Substitutions in a nanobody against a thioredoxin domain-containing protein

The binder covers a mostly helical surface of a thioredoxin domain-containing protein from Bacteroidota, where lysines lie alongside polar and aromatic side chains. Every structure and binding outcome here is computed, and none is measured.

Target sequence: MILKTTIGAVLIASAAWFSLESASEIDATTSFQSTQLIRLFEGGAELETPALRVGTAIGDLAPEIALNNPKGKPMNLSDLRGQLVLIDFWASWCGPCRRENPNVVNAYKKYKKAKFRSAEGFEVYSVSLDSDVDRWQAAIKKDKLEWKWHVSDLKRWNSEAAAVYGVNSIPMSFLIDENGVIVAKNLRGFELHRQIDQHVESF

Starting nanobody: QVQLQESGGGLVQAGGSLRLSCAVSGITVSDYNVYWYRQAPGKQRELVAIILDDGSTSYADSAKGRFTISRDNTKNTVYLQMDNLKPEDTAVYYCNAGNVDNHYWGQGTQVTVSS

Backbone model:
Amino acid sequence: MILKTTIGAVLIASAAWFSLESASEIDATTSFQSTQLIRLFEGGAELETPALRVGTAIGDLAPEIALNNPKGKPMNLSDLRGQLVLIDFWASWCGPCRRENPNVVNAYKKYKKAKFRSAEGFEVYSVSLDSDVDRWQAAIKKDKLEWKWHVSDLKRWNSEAAAVYGVNSIPMSFLIDENGVIVAKNLRGFELHRQIDQHVESF
Amino acid sequence: QVQLQESGGGLVQAGGSLRLSCAVSGITVSDYNVYWYRQAPGKQRELVAIILDDGSTSYADSAKGRFTISRDNTKNTVYLQMDNLKPEDTAVYYCNAGNVDNHYWGQGTQVTVSS
């Protein structure tokens, strides 16, 4: 912890213990952020280990998504723990999404059976902002989105998942690691392939 | 037997050009996505350029505007044209052809860019 006092500083925190730190975290400083824990050992500066924050920033634990597939079967994001997962927000009516879909399909094809350094494999978890299940299913078929994990609450921009993830435009995506931690965001084109490839050990 | 054979590497001065070839036998190259990777000593492998089976191409930021990937289906060969080369482009360059079922690697070709 390195909190220093600001005005009113200091309530340390209802957060458990405590928390926070240093600077940037090496020595840098920035305004007000989460609180930190102190470690006494050299080389290990930095890091106390509070539980990961649930949120949508890189390094956060991704919020749960618990929605149904087109057949009404629940498909929870947490069922994919252990996998590297691309969470892909799209819709059948979204032209730019439809233009990106072939790129997502090609990444899926390349990386589905790759050996990853830490994850067990790669999956795509598609969250649709459709309101019509028939148009949604037709687009899945037409664009050849041939993975298992397709979900929607059929509420377009009233989607709870979109609100929780702060998704205000589509296409939008999040890459989460085997522990459910967000490691990259907004992946399209080449960057989609590059970010997945960084996790690959071999093919 | 499937074989990918890279060629066209070598020593070139900064600002120069090289054209790498990935000659493919045993498969039809246009049925695969083809990737060019590079690896400098002591560094992690880096993806440089992609040509998808539909012919669309994309590039790493470090390669945009300088490198061009292309495919000649009659010769079953993929190329990487590298222009305005810089010392940081020095690496072994590998081609990879992959789909859901199979991934094939070439043995690599050395590119060395002297300042």

Numbering runs sequentially along each chain, without an antibody scheme. Each variant alters the running best, initially this nanobody, and is compared with it.

Problem: Is tyrosine in place of both Asn99 and His103 likely to harm binding?

Solution: Yes, likely very harmful. In the binder's CDR3 loop, Asn99 grazes target Lys109, while His103 rests against target Lys110 and Phe203 and hydrogen-bonds to that lysine's backbone. The variant has no reliable pose, so neither tyrosine can be singled out.

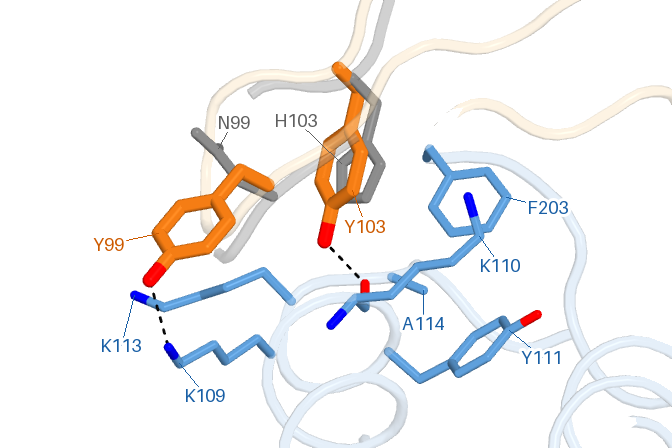
Tyrosines in place of Asn99 and His103, near target Lys109, Lys110 and Phe203, with old side chains gray, new ones orange and target residues blue. Each close-up shows one of several predicted models, with close polar atoms joined by dashes; the description keeps to bonds found in a majority of the models.

Problem: What's the binding verdict on aspartate in place of both Val100 and His103?

Solution: Favorable: stronger predicted binding. These CDR3 positions keep touching target Lys109 and Phe203, and add salt bridges to target Lys109 and Lys110. Binder Asp101 loses its salt bridge to target Lys113, which gains backbone hydrogen bonds with the loop. Negative charge plausibly suits these lysines, and both substitutions carry forward with shared credit.

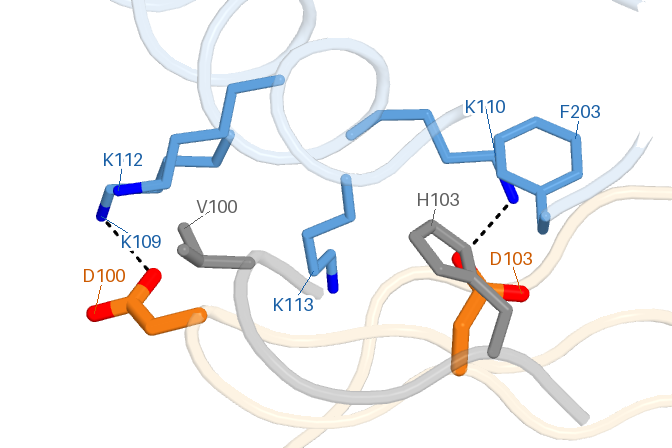
Aspartates in place of Val100 and His103, near target Lys109, Lys110 and Phe203.

Problem: Does glutamate in place of Asp101 sort as stronger binder, weaker binder, or no change?

Solution: No change is predicted. Either acid at this CDR3 position only brushes target Lys113, and Asp101 stays.

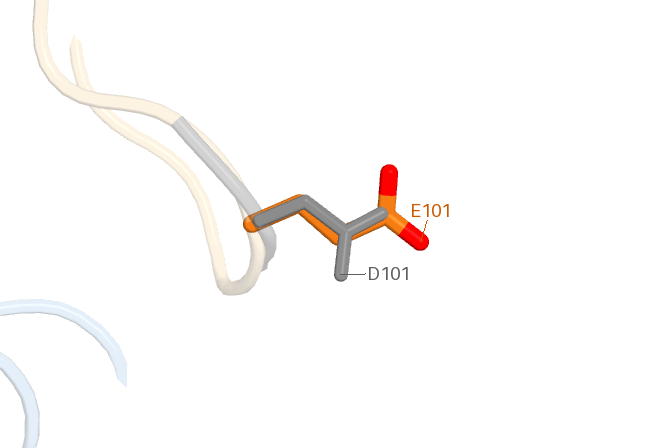
Glutamate in place of Asp101, with no target residue close enough to draw.

Problem: With phenylalanine in place of Tyr59 and glutamine in place of Asp103, is the binder stronger or weaker?

Solution: Neither; predicted binding is comparable. Either ring at CDR2 position 59 hardly reaches target Phe190. Gln103 trades the salt bridge to target Lys110 for hydrogen bonds, which may compensate. Neither substitution is kept.

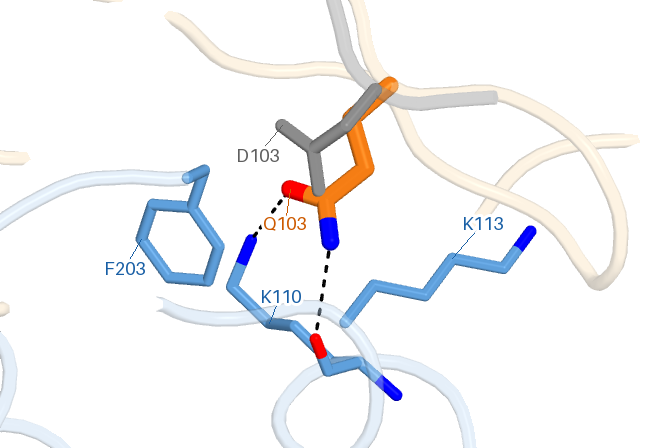
Glutamine in place of Asp103, near target Lys110, Lys113 and Phe203.

Problem: Which label fits arginine in place of Tyr35: beneficial, detrimental, or neutral?

Solution: Strongly detrimental, as modelled. Tyr35 in CDR1 lies against target Lys110. Arginine hydrogen-bonds to target His193 but brings positive charge beside that lysine, and repulsion probably dominates.

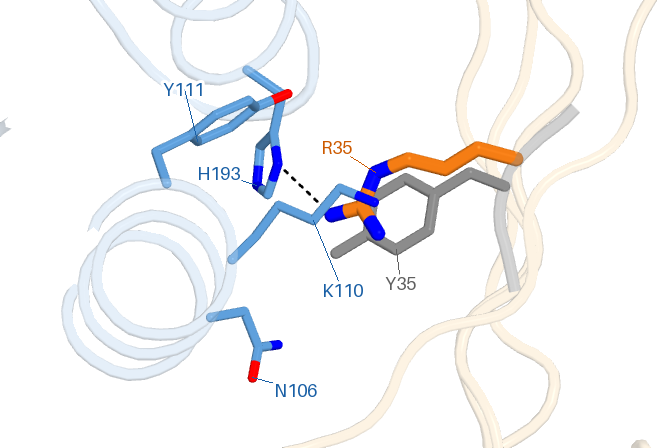
Arginine in place of Tyr35, near target Lys110 and His193.

Problem: What happens to affinity with isoleucine in place of Asn96?

Solution: Predicted affinity falls sharply. Asn96 in CDR3 hydrogen-bonds to target Lys110. Isoleucine's side chain cannot, which may be why no dependable pose emerges.

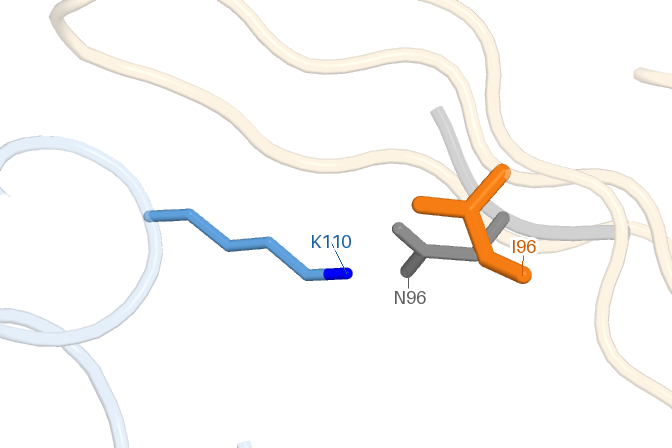
Isoleucine in place of Asn96, near target Lys110.

Problem: Is leucine in place of Ile50 likely to harm binding?

Solution: Yes, likely harmful. Both side chains sit in CDR2 against target Phe190 and His193, but binder Asp103 loses touch with target Phe203. The different branching may shift the fit.

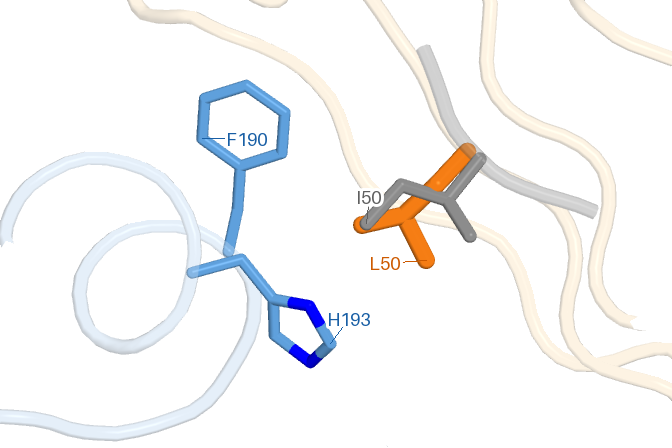
Leucine in place of Ile50, near target Phe190 and His193.

Problem: What's the verdict on asparagine in place of Asp100 with arginine in place of Asp103?

Solution: Unfavorable: much weaker predicted binding. The acids that pair with target Lys109 and Lys110 are gone, and no convincing pose remains. Arginine may also repel the lysines, though its effect is not isolated.

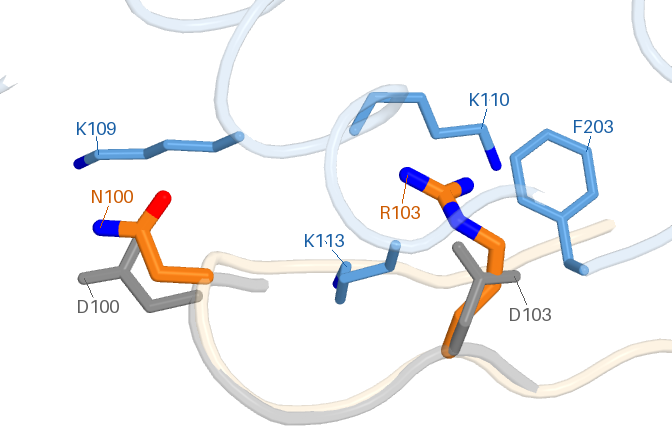
Asparagine in place of Asp100 and arginine in place of Asp103, overlaid on the earlier pose near target Lys109 and Lys110.

Problem: Does lysine in place of Ile50, with isoleucine in place of Asn96, sort as stronger, weaker, or no change?

Solution: A far weaker binder is predicted. Charge replaces a hydrophobic contact with target Phe190 and His193, and the amide that bonds to target Lys110 disappears. The pose is uncertain, and since Ile96 alone does badly, the lysine's share is unknown.

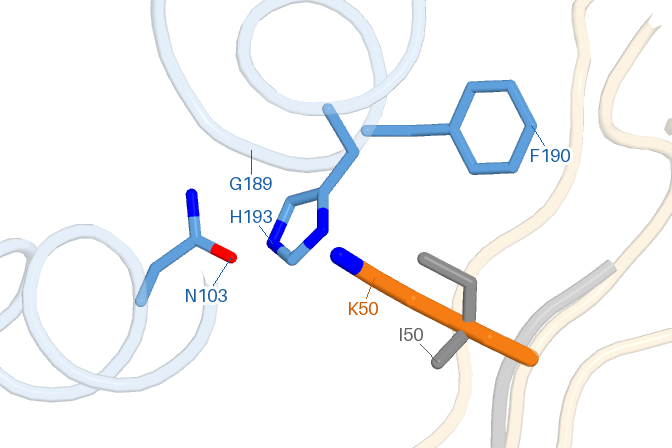
Lysine in place of Ile50, overlaid on the earlier pose near target Phe190 and His193.

Problem: With threonine in place of Gly98, would you call the binder stronger or weaker?

Solution: Stronger, by prediction. This CDR3 glycine makes no consistent target contact, whereas threonine nestles against target Lys110 and hydrogen-bonds to target Lys113. Binder Tyr35 also gains packing and a hydrogen bond with target His193. Threonine seems to fill unused space, and it joins the running best.

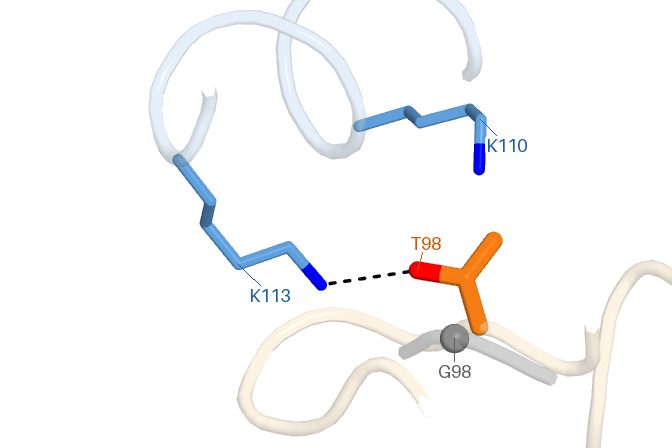
Threonine in place of Gly98, near target Lys110 and Lys113.

Problem: Is alanine in place of Asp103 beneficial, detrimental, or neutral?

Solution: Highly detrimental in the prediction. Alanine gives up the salt bridge to target Lys110 and the contact with target Phe203, while binder Tyr35 and Thr98 lose their hydrogen bonds to the target. A polar side chain here may steady the wider interface.

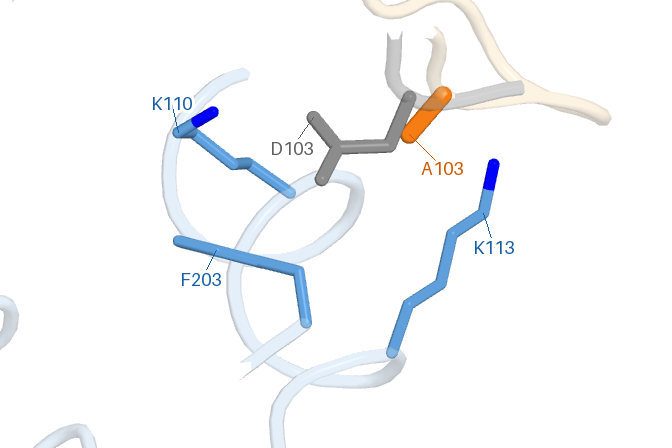
Alanine in place of Asp103, near target Lys110 and Phe203.

Problem: What happens to affinity with glutamate in place of Asp100 and methionine in place of Asp103?

Solution: Computed affinity falls steeply. Glutamate still pairs with target Lys109 but nears the like charge of target Glu146. Methionine retains contact with target Phe203 but cannot pair with target Lys110. Either substitution could be responsible.

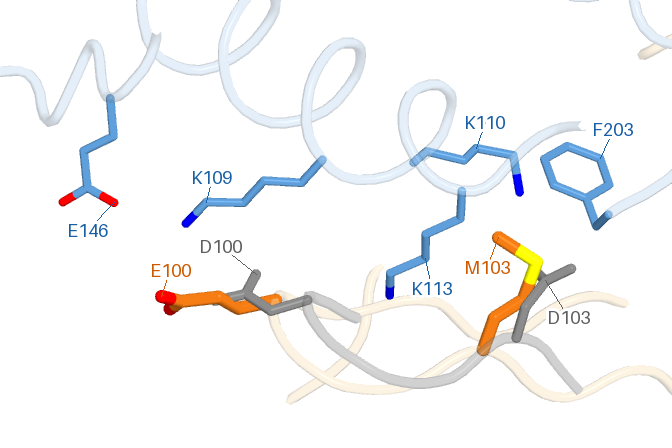
Glutamate in place of Asp100 and methionine in place of Asp103, near target Lys109, Lys110, Glu146 and Phe203.

Problem: Is arginine in place of Asp100 likely to harm binding?

Solution: Yes, likely harmful. Arginine still lies along target Lys109, but the salt bridge switches to target Glu146. The new pairing apparently fails to offset reversing the charge beside a lysine.

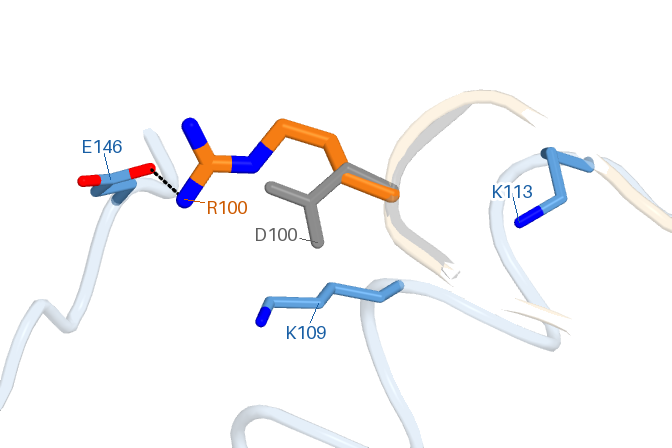
Arginine in place of Asp100, near target Lys109 and Glu146, with the old binder overlaid on the new pose.

Problem: What's the verdict on valine in place of Ser58?

Solution: Unfavorable: far weaker predicted binding. Either residue at this CDR2 position touches target Phe190, so the contacts leave the drop unexplained.

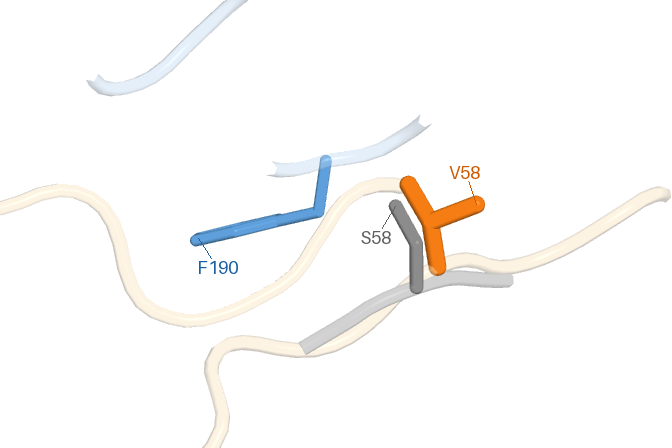
Valine in place of Ser58, near target Phe190.

Problem: Does serine in place of Asn33 sort as stronger, weaker, or no change?

Solution: A much stronger binder is predicted, and Ser33 is kept. Both residues hydrogen-bond from CDR1 to target Asn106, and binder Gln44 and Asn102 actually lose hydrogen bonds to the target. The smaller side chain may fit more easily, but the contacts do not explain the gain.

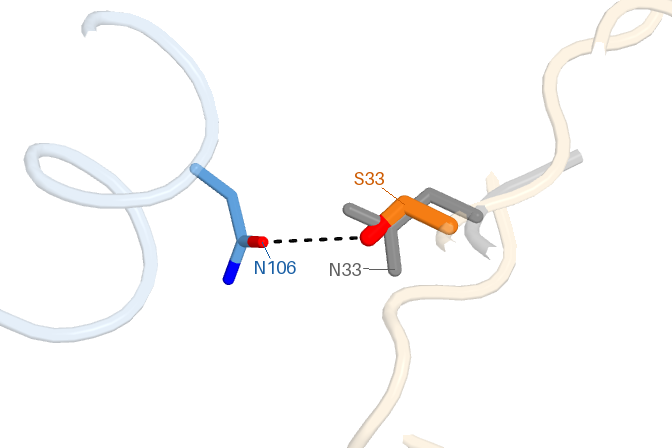
Serine in place of Asn33, near target Asn106.

Problem: With leucine in place of Asp53, is the binder stronger or weaker?

Solution: Weaker, as modelled. Asp53 in CDR2 skims target Asn106 and Lys109, and leucine skims only the asparagine. Losing negative charge near the lysine may matter even with so little contact.

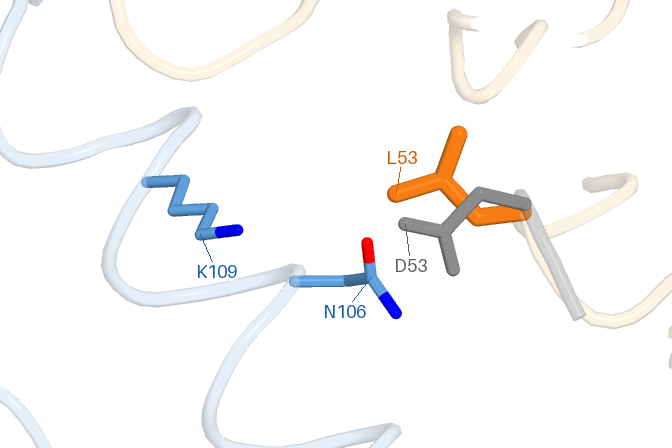
Leucine in place of Asp53, near target Asn106 and Lys109.

Problem: Is asparagine in place of both Thr98 and Asp103 beneficial, detrimental, or neutral?

Solution: Neutral, by prediction, and the running best stands. Packing against target Lys110 and Phe203 survives, while the hydrogen bond to target Lys113 and the salt bridge to target Lys110 go. Neither bond appears essential when similarly sized polar residues fill these positions.

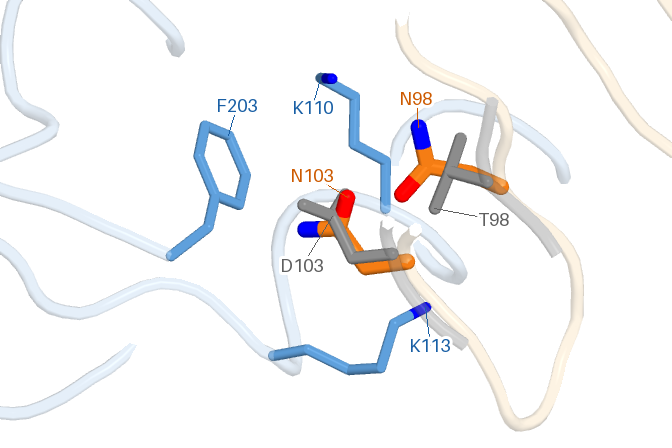
Asparagines in place of Thr98 and Asp103, near target Lys110, Lys113 and Phe203.

Problem: What happens to affinity with proline in place of Asp100?

Solution: Expected affinity falls greatly. In this running best, Asp100 simply leans on target Lys109, as does proline, so the contacts offer no explanation. Proline's rigid backbone or lack of charge may be the cause.

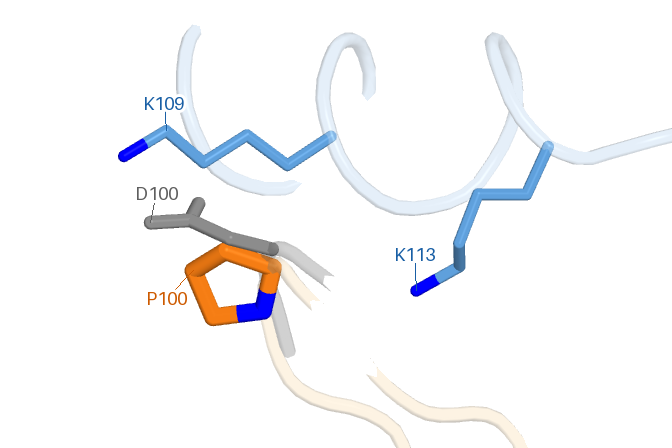
Proline in place of Asp100, near target Lys109 and Lys113.

The overall best has serine in place of Asn33, threonine in place of Gly98, and aspartate in place of both Val100 and His103. Its interface is confidently modelled, and it is predicted to bind far better than the starting nanobody.

Final sequence: QVQLQESGGGLVQAGGSLRLSCAVSGITVSDYSVYWYRQAPGKQRELVAIILDDGSTSYADSAKGRFTISRDNTKNTVYLQMDNLKPEDTAVYYCNATNDDNDYWGQGTQVTVSS

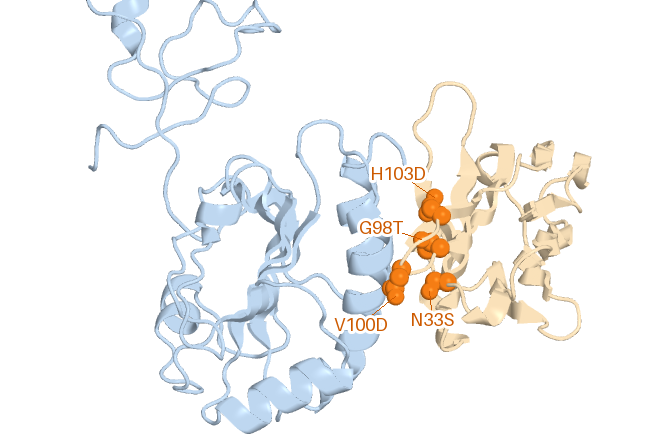
The whole final complex, with the target pale blue, the binder pale orange and side chains that differ from the start as orange spheres.

Against target Lys109, Lys110 and Lys113, the predictions favor a polar, acidic CDR3. On the binder, that means asparagine at 96, a compact side chain such as threonine at 98, and aspartate at 100 and 103, although amides at 103 are tolerated in paired substitutions. They also favor binder Ser33 facing target Asn106, and binder Tyr35 spanning target Lys110 and His193.

Around target Phe190, the predictions prefer binder Ile50 and Ser58, where even modest substitutions are costly. The binder's framework residues Tyr37, Leu47 and Trp105 meet target Asp197, Phe190 and Phe203 respectively, though no variant tests them. The predictions argue against positive charge near the target's lysines, proline at binder position 100, and nonpolar replacements at binder positions 53, 58, 96 and 103.